The antibody in this series covered a two-part surface on a Staphylococcus pentapeptide repeat-containing protein. Its heavy chain faced a loop crowded with aspartates and glutamates, while its light chain lay across strands and loops bearing a mix of charged and aromatic side chains. All structures and binding effects described here came from computation rather than experiment.

Target: MKIQQPKISANLELKKLEEIFQDEDDIVEVAKIENANLSNKVLQRFVVYGSYIKDCDFSNSDLGRADFTDVIFENCDFSNAKMDHGSIHRVTFKNCRMTGTLFNYMRFGNIIFDEVKADFISVVDSK

Starting antibody Fv: VH: EVQLVESGGGLVKPGGSLKLSCTASGFTFKKSKMSWVRQTPEKRLEWVAFIRNKKSDTYYPDTVKGRFTISRDNAENTLYLQMSSLKSEDTAIYYCARRNRGVFRYWGLGTTLTVSS VL: DIQMTQSPSSLSASLGGRVTITCKASQDVAFRVAWYQHKPGKGPRLLIHYADELAPGIPSRFSGSGSGRDYSFSISNLEPEDVATYYCLQATLYKSFGAGTKLELK

Predicted structure:
């Protein structure tokens, strides 16, 4: 059985998260995001679609009910992030730190972990 | 108050062309993401075009791709839909819609296109 | 293309009652479902987005639920102004609507 890869456009516009969050349409879509610090942030229902996320810090964040579809996360820190009740489909985590990350009550599909540190990760009642 | 006012509808023969306009007010139009959605005589709703805040970022379903062109004039706060090679199945009420949180939050009242021989 | 199969096509219900409308997506849409009310001569009105979140100003007698491919929308305490056609929308980048449900009061 072959794992489906993220479906991402070959040419993505580099955008800053502050520009996206100032927009009334505050989802991350068809974009490249680099070097954002979202540590300790509350980002309930955070939506990322068709995007490339590099060198971003999500440590200790509340990402409850997050919806990540067709995403590559590269060199991102998810340490102690809470991603409970979320949905992750066709996502690659490359060179990510995920120590203590909570993935409880999730819907998963086609996930790739490449060079990931995942000590003490929790996955309770996930599908 | 967000207002979207469509215009330019009418009667066109099959194979013809028509350009719709939507004048926007009550928000920063140049930062907005805009769409055209139509309601057919059978009361179906169909998305037909989407443009992001960057003029080159346009998207279409296969049913209209190559025949319809969405564009915008940010100086005049106006959204356009250029339609060509019109078919009878393009007969509909066409709505201008502003996207918010990935969905069509704000809508106009629509303008009617009839394609008939 | 993601198809939304909406049921039923029409409903008749009593004032003060409760109705439920369903939509099934042809593939997992990860909560990206909205519900609209449409009355003749007006643009559609957003009621629910992200499967279960009420749009601003929408009363709580409207509700949504679901996940994956299966989504439901309910109206409780039906009022005369609820006579309309209701549509689900899958709100991925290439959007599509269900066929609609016409609601009438008995």
């Amino acid at each position: 059985m072959k794992i489906q890869q993220p479906k991402i456009s070959a040419n993505l516009e580099l955008k800053k998260l502050e520009e996206i969050f100032q927009d009334e349409d505050d989802i991350v879509e068809v974009a490249k995001i680099e070097n954002a610090n979202l540590s300790n942030k509350v980002l309930q229902r955070f939506v990322v679609y068709g995007s490339y996320i590099k060198d971003c810090d999500f440590s200790n964040s509340d990402l409850g009910r997050a919806d990540f579809t067709d995403v590559i996360f590269e060199n991102c820190d998810f340490s102690n992030a809470k991603m409970d009740h979320g949905s992750i489909h066709r996502v690659t985590f490359k060179n990510c730190r995920m120590t203590g990350t909570l993935f409880n009550y999730m819907r998963f599909g086609n996930i790739i972990f490449d060079e990931v540190k995942a000590d003490f990760i929790s996955v309770v009642d996930s599908k | 108050e967000v207002q979207l006012v469509e215009s330019g509808g009418g009667l066109v023969k099959p194979g013809g062309s028509l350009k719709l306009s939507c004048t926007a007010s009550g928000f920063t139009f140049k930062k907005s993401k805009m769409s055209w959605v139509r309601q057919t005589p059978e009361k179906r709703l169909e998305w037909v075009a989407f443009i992001r805040n960057k003029k080159s970022d346009t998207y279409y379903p296969d049913t209209v791709k190559g025949r319809f062109t969405i564009s915008r004039d940010n100086a005049e706060n106006t959204l356009y839909l250029q339609m060509s090679s019109l078919k009878s199945e393009d007969t509909a009420i066409y709505y201008c819609a502003r996207r918010n949180r990935g969905v069509f939050r704000y809508w106009g009242l629509g303008t009617t296109l009839t394609v008939s021989s | 293309d993601i198809q939304m199969t909406q049921s039923p096509s029409s409903l008749s219900a009593s004032l003060g009652g409760r109705v439920t409308i369903t939509c099934k997506a042809s593939q997992d849409v990860a909560f990206r479902v909205a519900w609209y009310q449409h009355k003749p001569g007006k643009g559609p009105r957003l009621l629910i987005h992200y499967a279960d979140e009420l749009a601003p100003g929408i009363p709580s007698r409207f509700s949504g639920s679901g996940s994956g491919r299966d989504y439901s929308f309910s109206i409780s305490n039906l009022e005369p102004e609820d006579v309309a056609t209701y549509y689900c929308l899958q709100a991925t980048l290439y959007k599509s609507f269900g066929a609609g449900t016409k609601l009438e009061l008995k």

Numbering runs sequentially along each chain. Each design was made from the best one so far, called the parent.

## Design 1: F31Q and D52W

With light-chain F31Q and D52W, computed binding went down sharply. Light-chain Phe31 had rested against target Ser87, and light-chain Asp52 had formed salt bridges with target Arg45 and Arg65. Giving up both the ring and the charge may have been costly, but the new complex could not be modelled reliably.

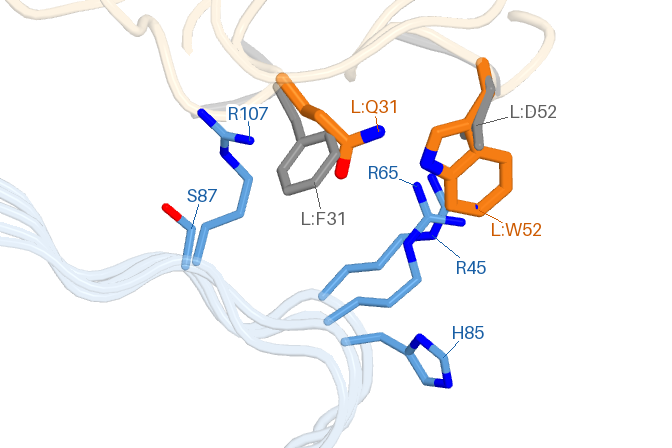
Light-chain F31Q and D52W are overlaid on the parent's pose near target Arg45, Arg65 and Ser87, with old side chains gray, new ones orange and target residues blue. Here and below, any dashes link polar atoms that lie close in one sampled model; some don't hold up in repeat predictions, and the text doesn't count them.

## Design 2: N100Q and F31L

Heavy-chain N100Q with light-chain F31L made a poorer predicted binder. Heavy-chain Asn100 had hydrogen-bonded to the backbone of target Glu24. The longer glutamine might have fitted badly, or leucine might have been a poor substitute for the ring against target Ser87, though no trustworthy pose emerged to settle it.

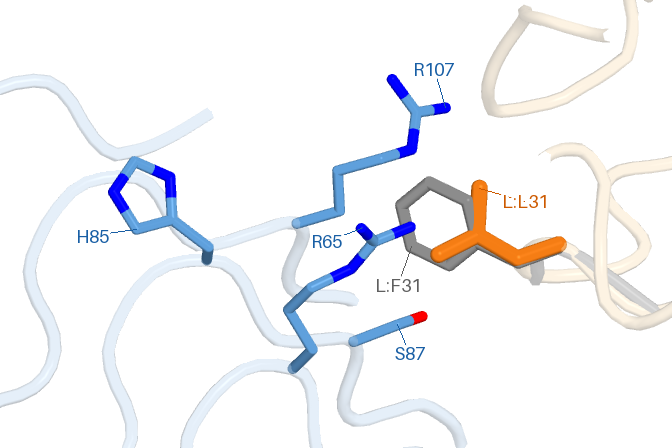
Light-chain F31L is overlaid on the parent's pose near target Arg65, His85 and Ser87.

## Design 3: R98K and Y50V

Heavy-chain R98K plus light-chain Y50V was predicted to be neutral, so the parent stayed. Heavy-chain Arg98 had paired with target Glu24, while light-chain Tyr50 had lain against target Arg45, Val47 and Asp67. Neither replacement kept a stable contact. New interactions, including a salt bridge from heavy-chain Asp57 to target Lys15, may have compensated.

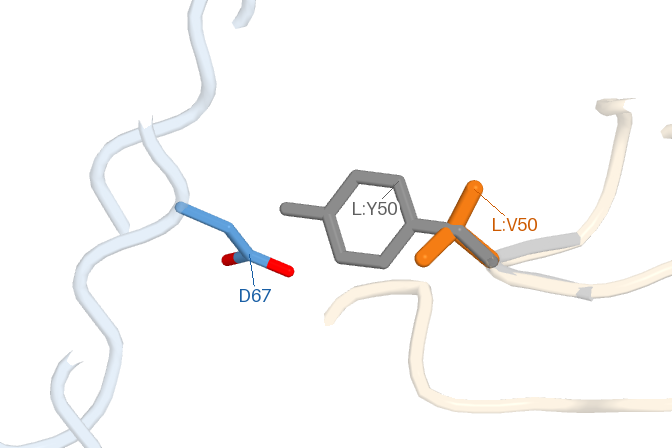
Light-chain Y50V appears beside target Asp67, with the parent overlaid on the new pose.

## Design 4: D57E and A30P

With heavy-chain D57E and light-chain A30P, computed binding went up, and this design became the parent. Heavy-chain Glu57 remained near the like charge of target Glu13 but formed a salt bridge with target Lys15, perhaps helped by its extra reach. Light-chain Ala30 had only grazed the target, whereas proline settled against target His89. Either mutation could have outweighed the bonds that light-chain Asp28 lost to target His89 and Arg107.

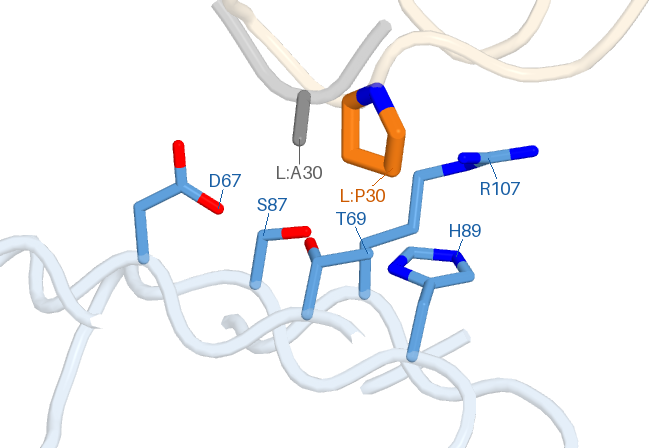
Light-chain A30P is shown with target Asp67, Ser87, His89 and Arg107.

## Design 5: S32Y and Y106W

Heavy-chain S32Y and Y106W were expected to hurt badly. The tyrosine replacing serine leaned on target Glu24, but the hydrogen bond from heavy-chain Tyr106 to that glutamate vanished, as did those from heavy-chain Asn100 and Arg101. Aromatic bulk seemed a poor exchange for this polar network.

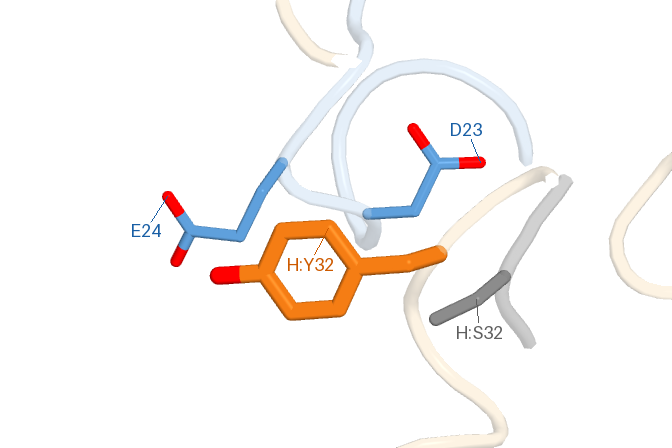
Heavy-chain S32Y is shown beside target Asp23 and Glu24.

## Design 6: R98I and L93K

Heavy-chain R98I with light-chain L93K was predicted to be strongly deleterious. Isoleucine could not replace the arginine's salt bridges to target Asp23 and Glu24, and lysine gave up the leucine's packing against target Glu29. The whole antibody also sat differently, making the cause hard to locate.

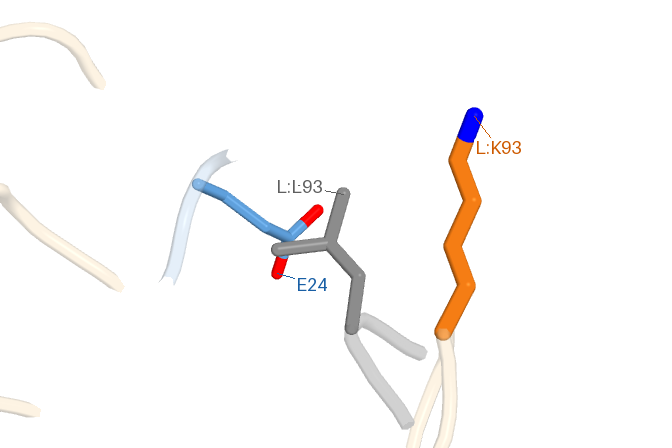
Light-chain L93K appears near target Glu24, with the parent overlaid on the new pose.

## Design 7: R99N and R105H

Computed binding fell steeply with heavy-chain R99N and R105H. Heavy-chain Arg99 had bridged target Asp25 and Glu29, whereas heavy-chain Arg105 had merely brushed target Glu24. Neither replacement held a contact, and the lost salt bridges seemed the likelier cause.

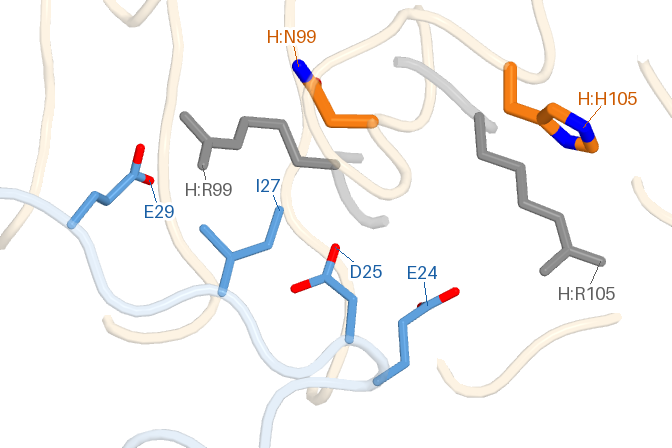
Heavy-chain R99N and R105H are shown with target Glu24, Asp25 and Glu29.

## Design 8: R52Q and D52Y

Combining heavy-chain R52Q with light-chain D52Y lowered computed binding. Glutamine removed a charge clash with target Lys15, but also a hydrogen bond to the backbone of target Glu29. Light-chain Asp52 had no stable partner in this parent, and tyrosine only skimmed target Arg107. Heavy-chain Lys33 also lost bonds to the acidic loop, which may have contributed.

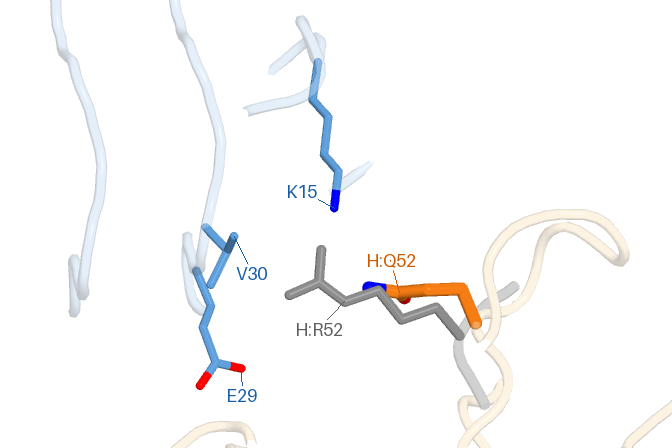
Heavy-chain R52Q is shown near target Lys15 and Glu29.

## Design 9: K33M and T92G

Heavy-chain K33M and light-chain T92G were expected to hurt. Methionine lay against target Asp23 and Asp25 but could offer neither the lysine's salt bridge nor its hydrogen bond. Glycine removed the threonine's packing against target Tyr49, so either chain could have been responsible.

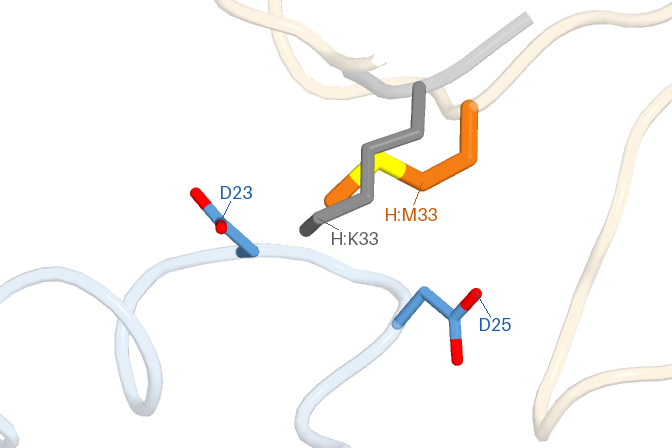
Heavy-chain K33M is shown with target Asp23 and Asp25.

## Design 10: F50Y and R52N

Heavy-chain F50Y and R52N produced a poorer predicted binder. Tyrosine added only a glancing contact with target Glu29, while asparagine lost the arginine's hydrogen bond to that residue's backbone. Heavy-chain Arg98 and Arg101 also shed contacts with the acidic loop, though which change mattered was unclear.

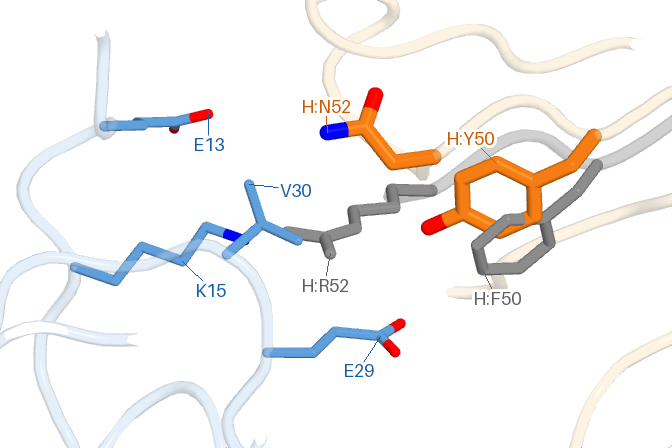
Heavy-chain F50Y and R52N are shown near target Glu13, Lys15 and Glu29.

## Design 11: R99S and L93I

With heavy-chain R99S and light-chain L93I, computed binding went down. Short, uncharged serine lost the salt bridges to target Asp25 and Glu29, and isoleucine hardly reached the latter, where leucine had packed. Heavy-chain Lys33 picked up a salt bridge to that glutamate, apparently without making up the difference.

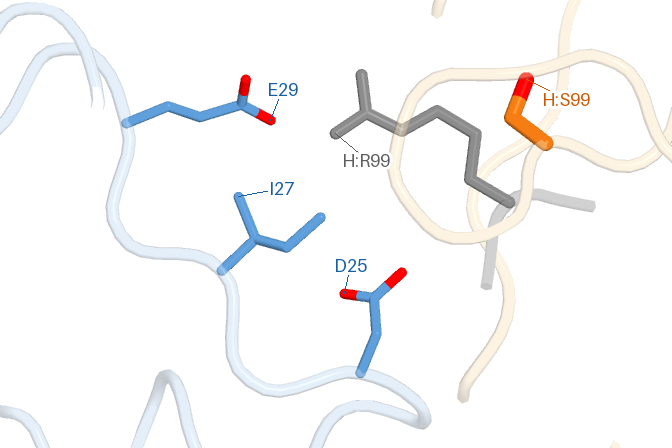
Heavy-chain R99S is shown with target Asp25, Ile27 and Glu29.

## Design 12: R32E and L93H

Light-chain R32E and L93H made a much poorer predicted binder. Light-chain Arg32 had rested on target Tyr49 and paired with target Asp67, so reversing its charge probably introduced repulsion. Histidine may also have disturbed the leucine's contact with target Glu29. Without a reliable pose, both explanations remained tentative.

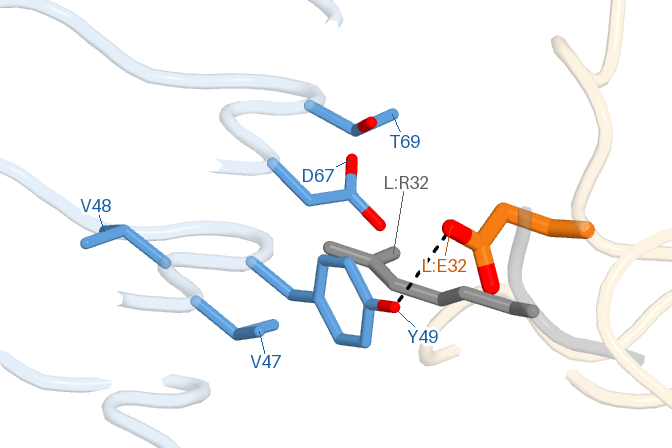
Light-chain R32E is shown near target Val48, Tyr49 and Asp67.

## Design 13: N100D and D28V

Heavy-chain N100D with light-chain D28V was predicted to be deleterious. The asparagine had hydrogen-bonded to target Glu24, whereas aspartate scarcely met the acidic loop, plausibly because of repulsion. Light-chain Asp28 had no lasting contact in this parent, and valine only grazed target Arg90.

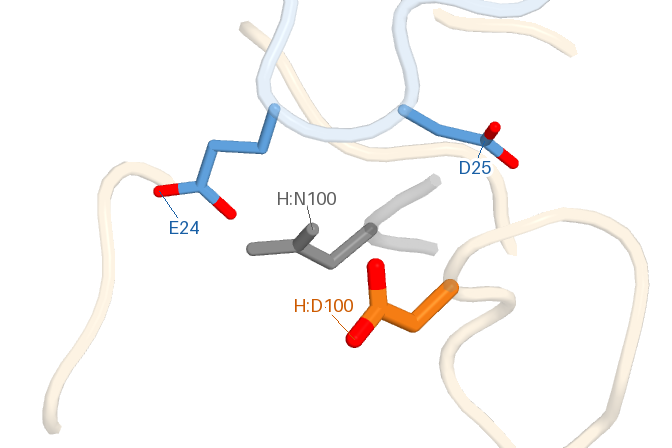
Heavy-chain N100D is shown beside target Glu24 and Asp25.

## Design 14: K31E and Y106K

Heavy-chain K31E and Y106K sent computed binding far down. The first mutation turned a peripheral positive charge negative beside target Asp23, likely an unfavorable pairing. The second removed the tyrosine's hydrogen bond to target Glu24, and the lysine found no stable partner despite its complementary charge.

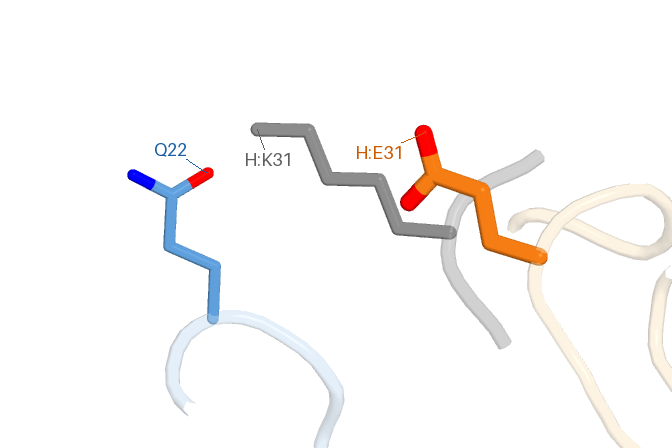
Heavy-chain K31E is shown near target Gln22.

## Design 15: S32I and E53N

Heavy-chain S32I and light-chain E53N were expected to hurt. Isoleucine, like serine before it, only brushed target Asp23. The clearer loss was light-chain Glu53, whose salt bridges to target Arg45 and Arg65 a neutral asparagine could not reproduce.

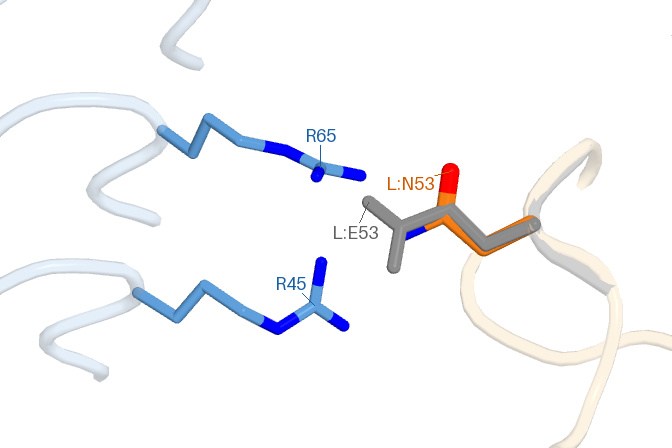
Light-chain E53N appears near target Arg45 and Arg65, with the parent overlaid on the new pose.

## Design 16: R52N and P30G

Heavy-chain R52N and light-chain P30G were expected to help, and both were kept. Asparagine ended the arginine's charge clash with target Lys15, at the cost of its backbone hydrogen bond to target Glu29, and heavy-chain Lys54 gained a salt bridge to target Glu19. Glycine gave up the proline's packing against target His89, but light-chain Asp28 bonded to that histidine again, perhaps allowed by a more flexible loop. R52N had also appeared in the poorer design 10, so it could not be credited alone.

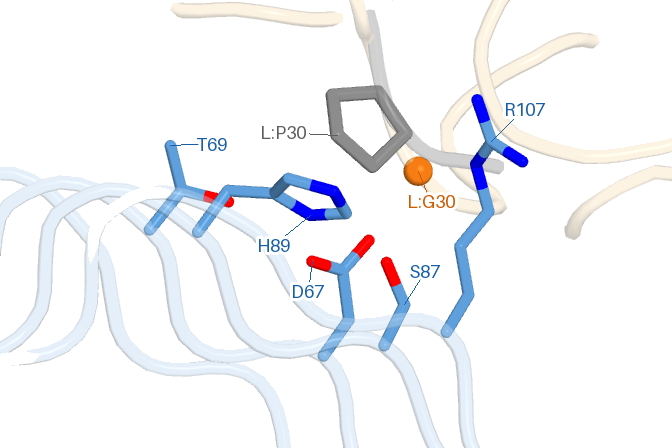
Light-chain P30G is shown with target Asp67, Ser87 and His89.

## What the predictions favor

Design 16 was the best overall and a far better predicted binder than the start. It carried heavy-chain R52N and D57E and, by way of proline, light-chain A30G.

Final antibody Fv: VH: EVQLVESGGGLVKPGGSLKLSCTASGFTFKKSKMSWVRQTPEKRLEWVAFINNKKSETYYPDTVKGRFTISRDNAENTLYLQMSSLKSEDTAIYYCARRNRGVFRYWGLGTTLTVSS VL: DIQMTQSPSSLSASLGGRVTITCKASQDVGFRVAWYQHKPGKGPRLLIHYADELAPGIPSRFSGSGSGRDYSFSISNLEPEDVATYYCLQATLYKSFGAGTKLELK

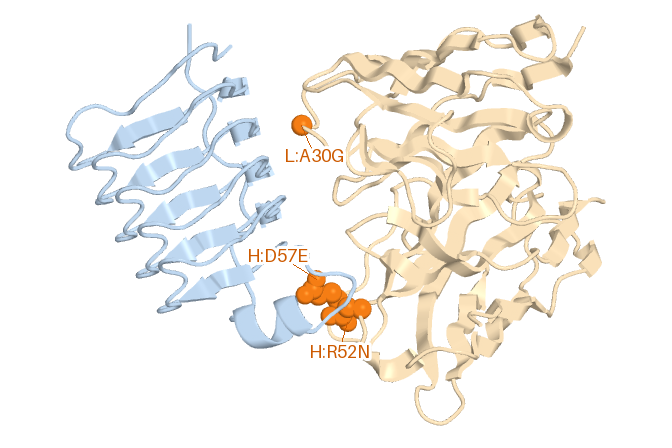
The final complex is shown with the target pale blue, the binder pale orange and the side chains that differ from the start as orange spheres.

Because mutations came in pairs, preferences at single positions are inferences. Against the target's acidic loop, the predictions favor positive side chains at heavy-chain Lys33, Arg99 and Arg101, with a neutral hydrogen-bond donor at heavy-chain Asn100. Heavy-chain position 98 seems to suit a positive residue too. Nearby, heavy-chain Glu57 and Lys54 complement target Lys15 and Glu19.

Across the strands, they favor light-chain Arg32 facing target Asp67, an aromatic ring at light-chain position 31, and acids at light-chain positions 28, 52 and 53 facing the target's arginines. Glycine suited light-chain position 30 in the final design, while light-chain Tyr50, despite its broad contacts, was replaceable in one pairing.

The predictions argue against adding acids beside target Asp23 through Asp26, neutralizing or reversing the central salt bridges, and enlarging heavy-chain Ser32 or replacing heavy-chain Tyr106 at the edge of that loop.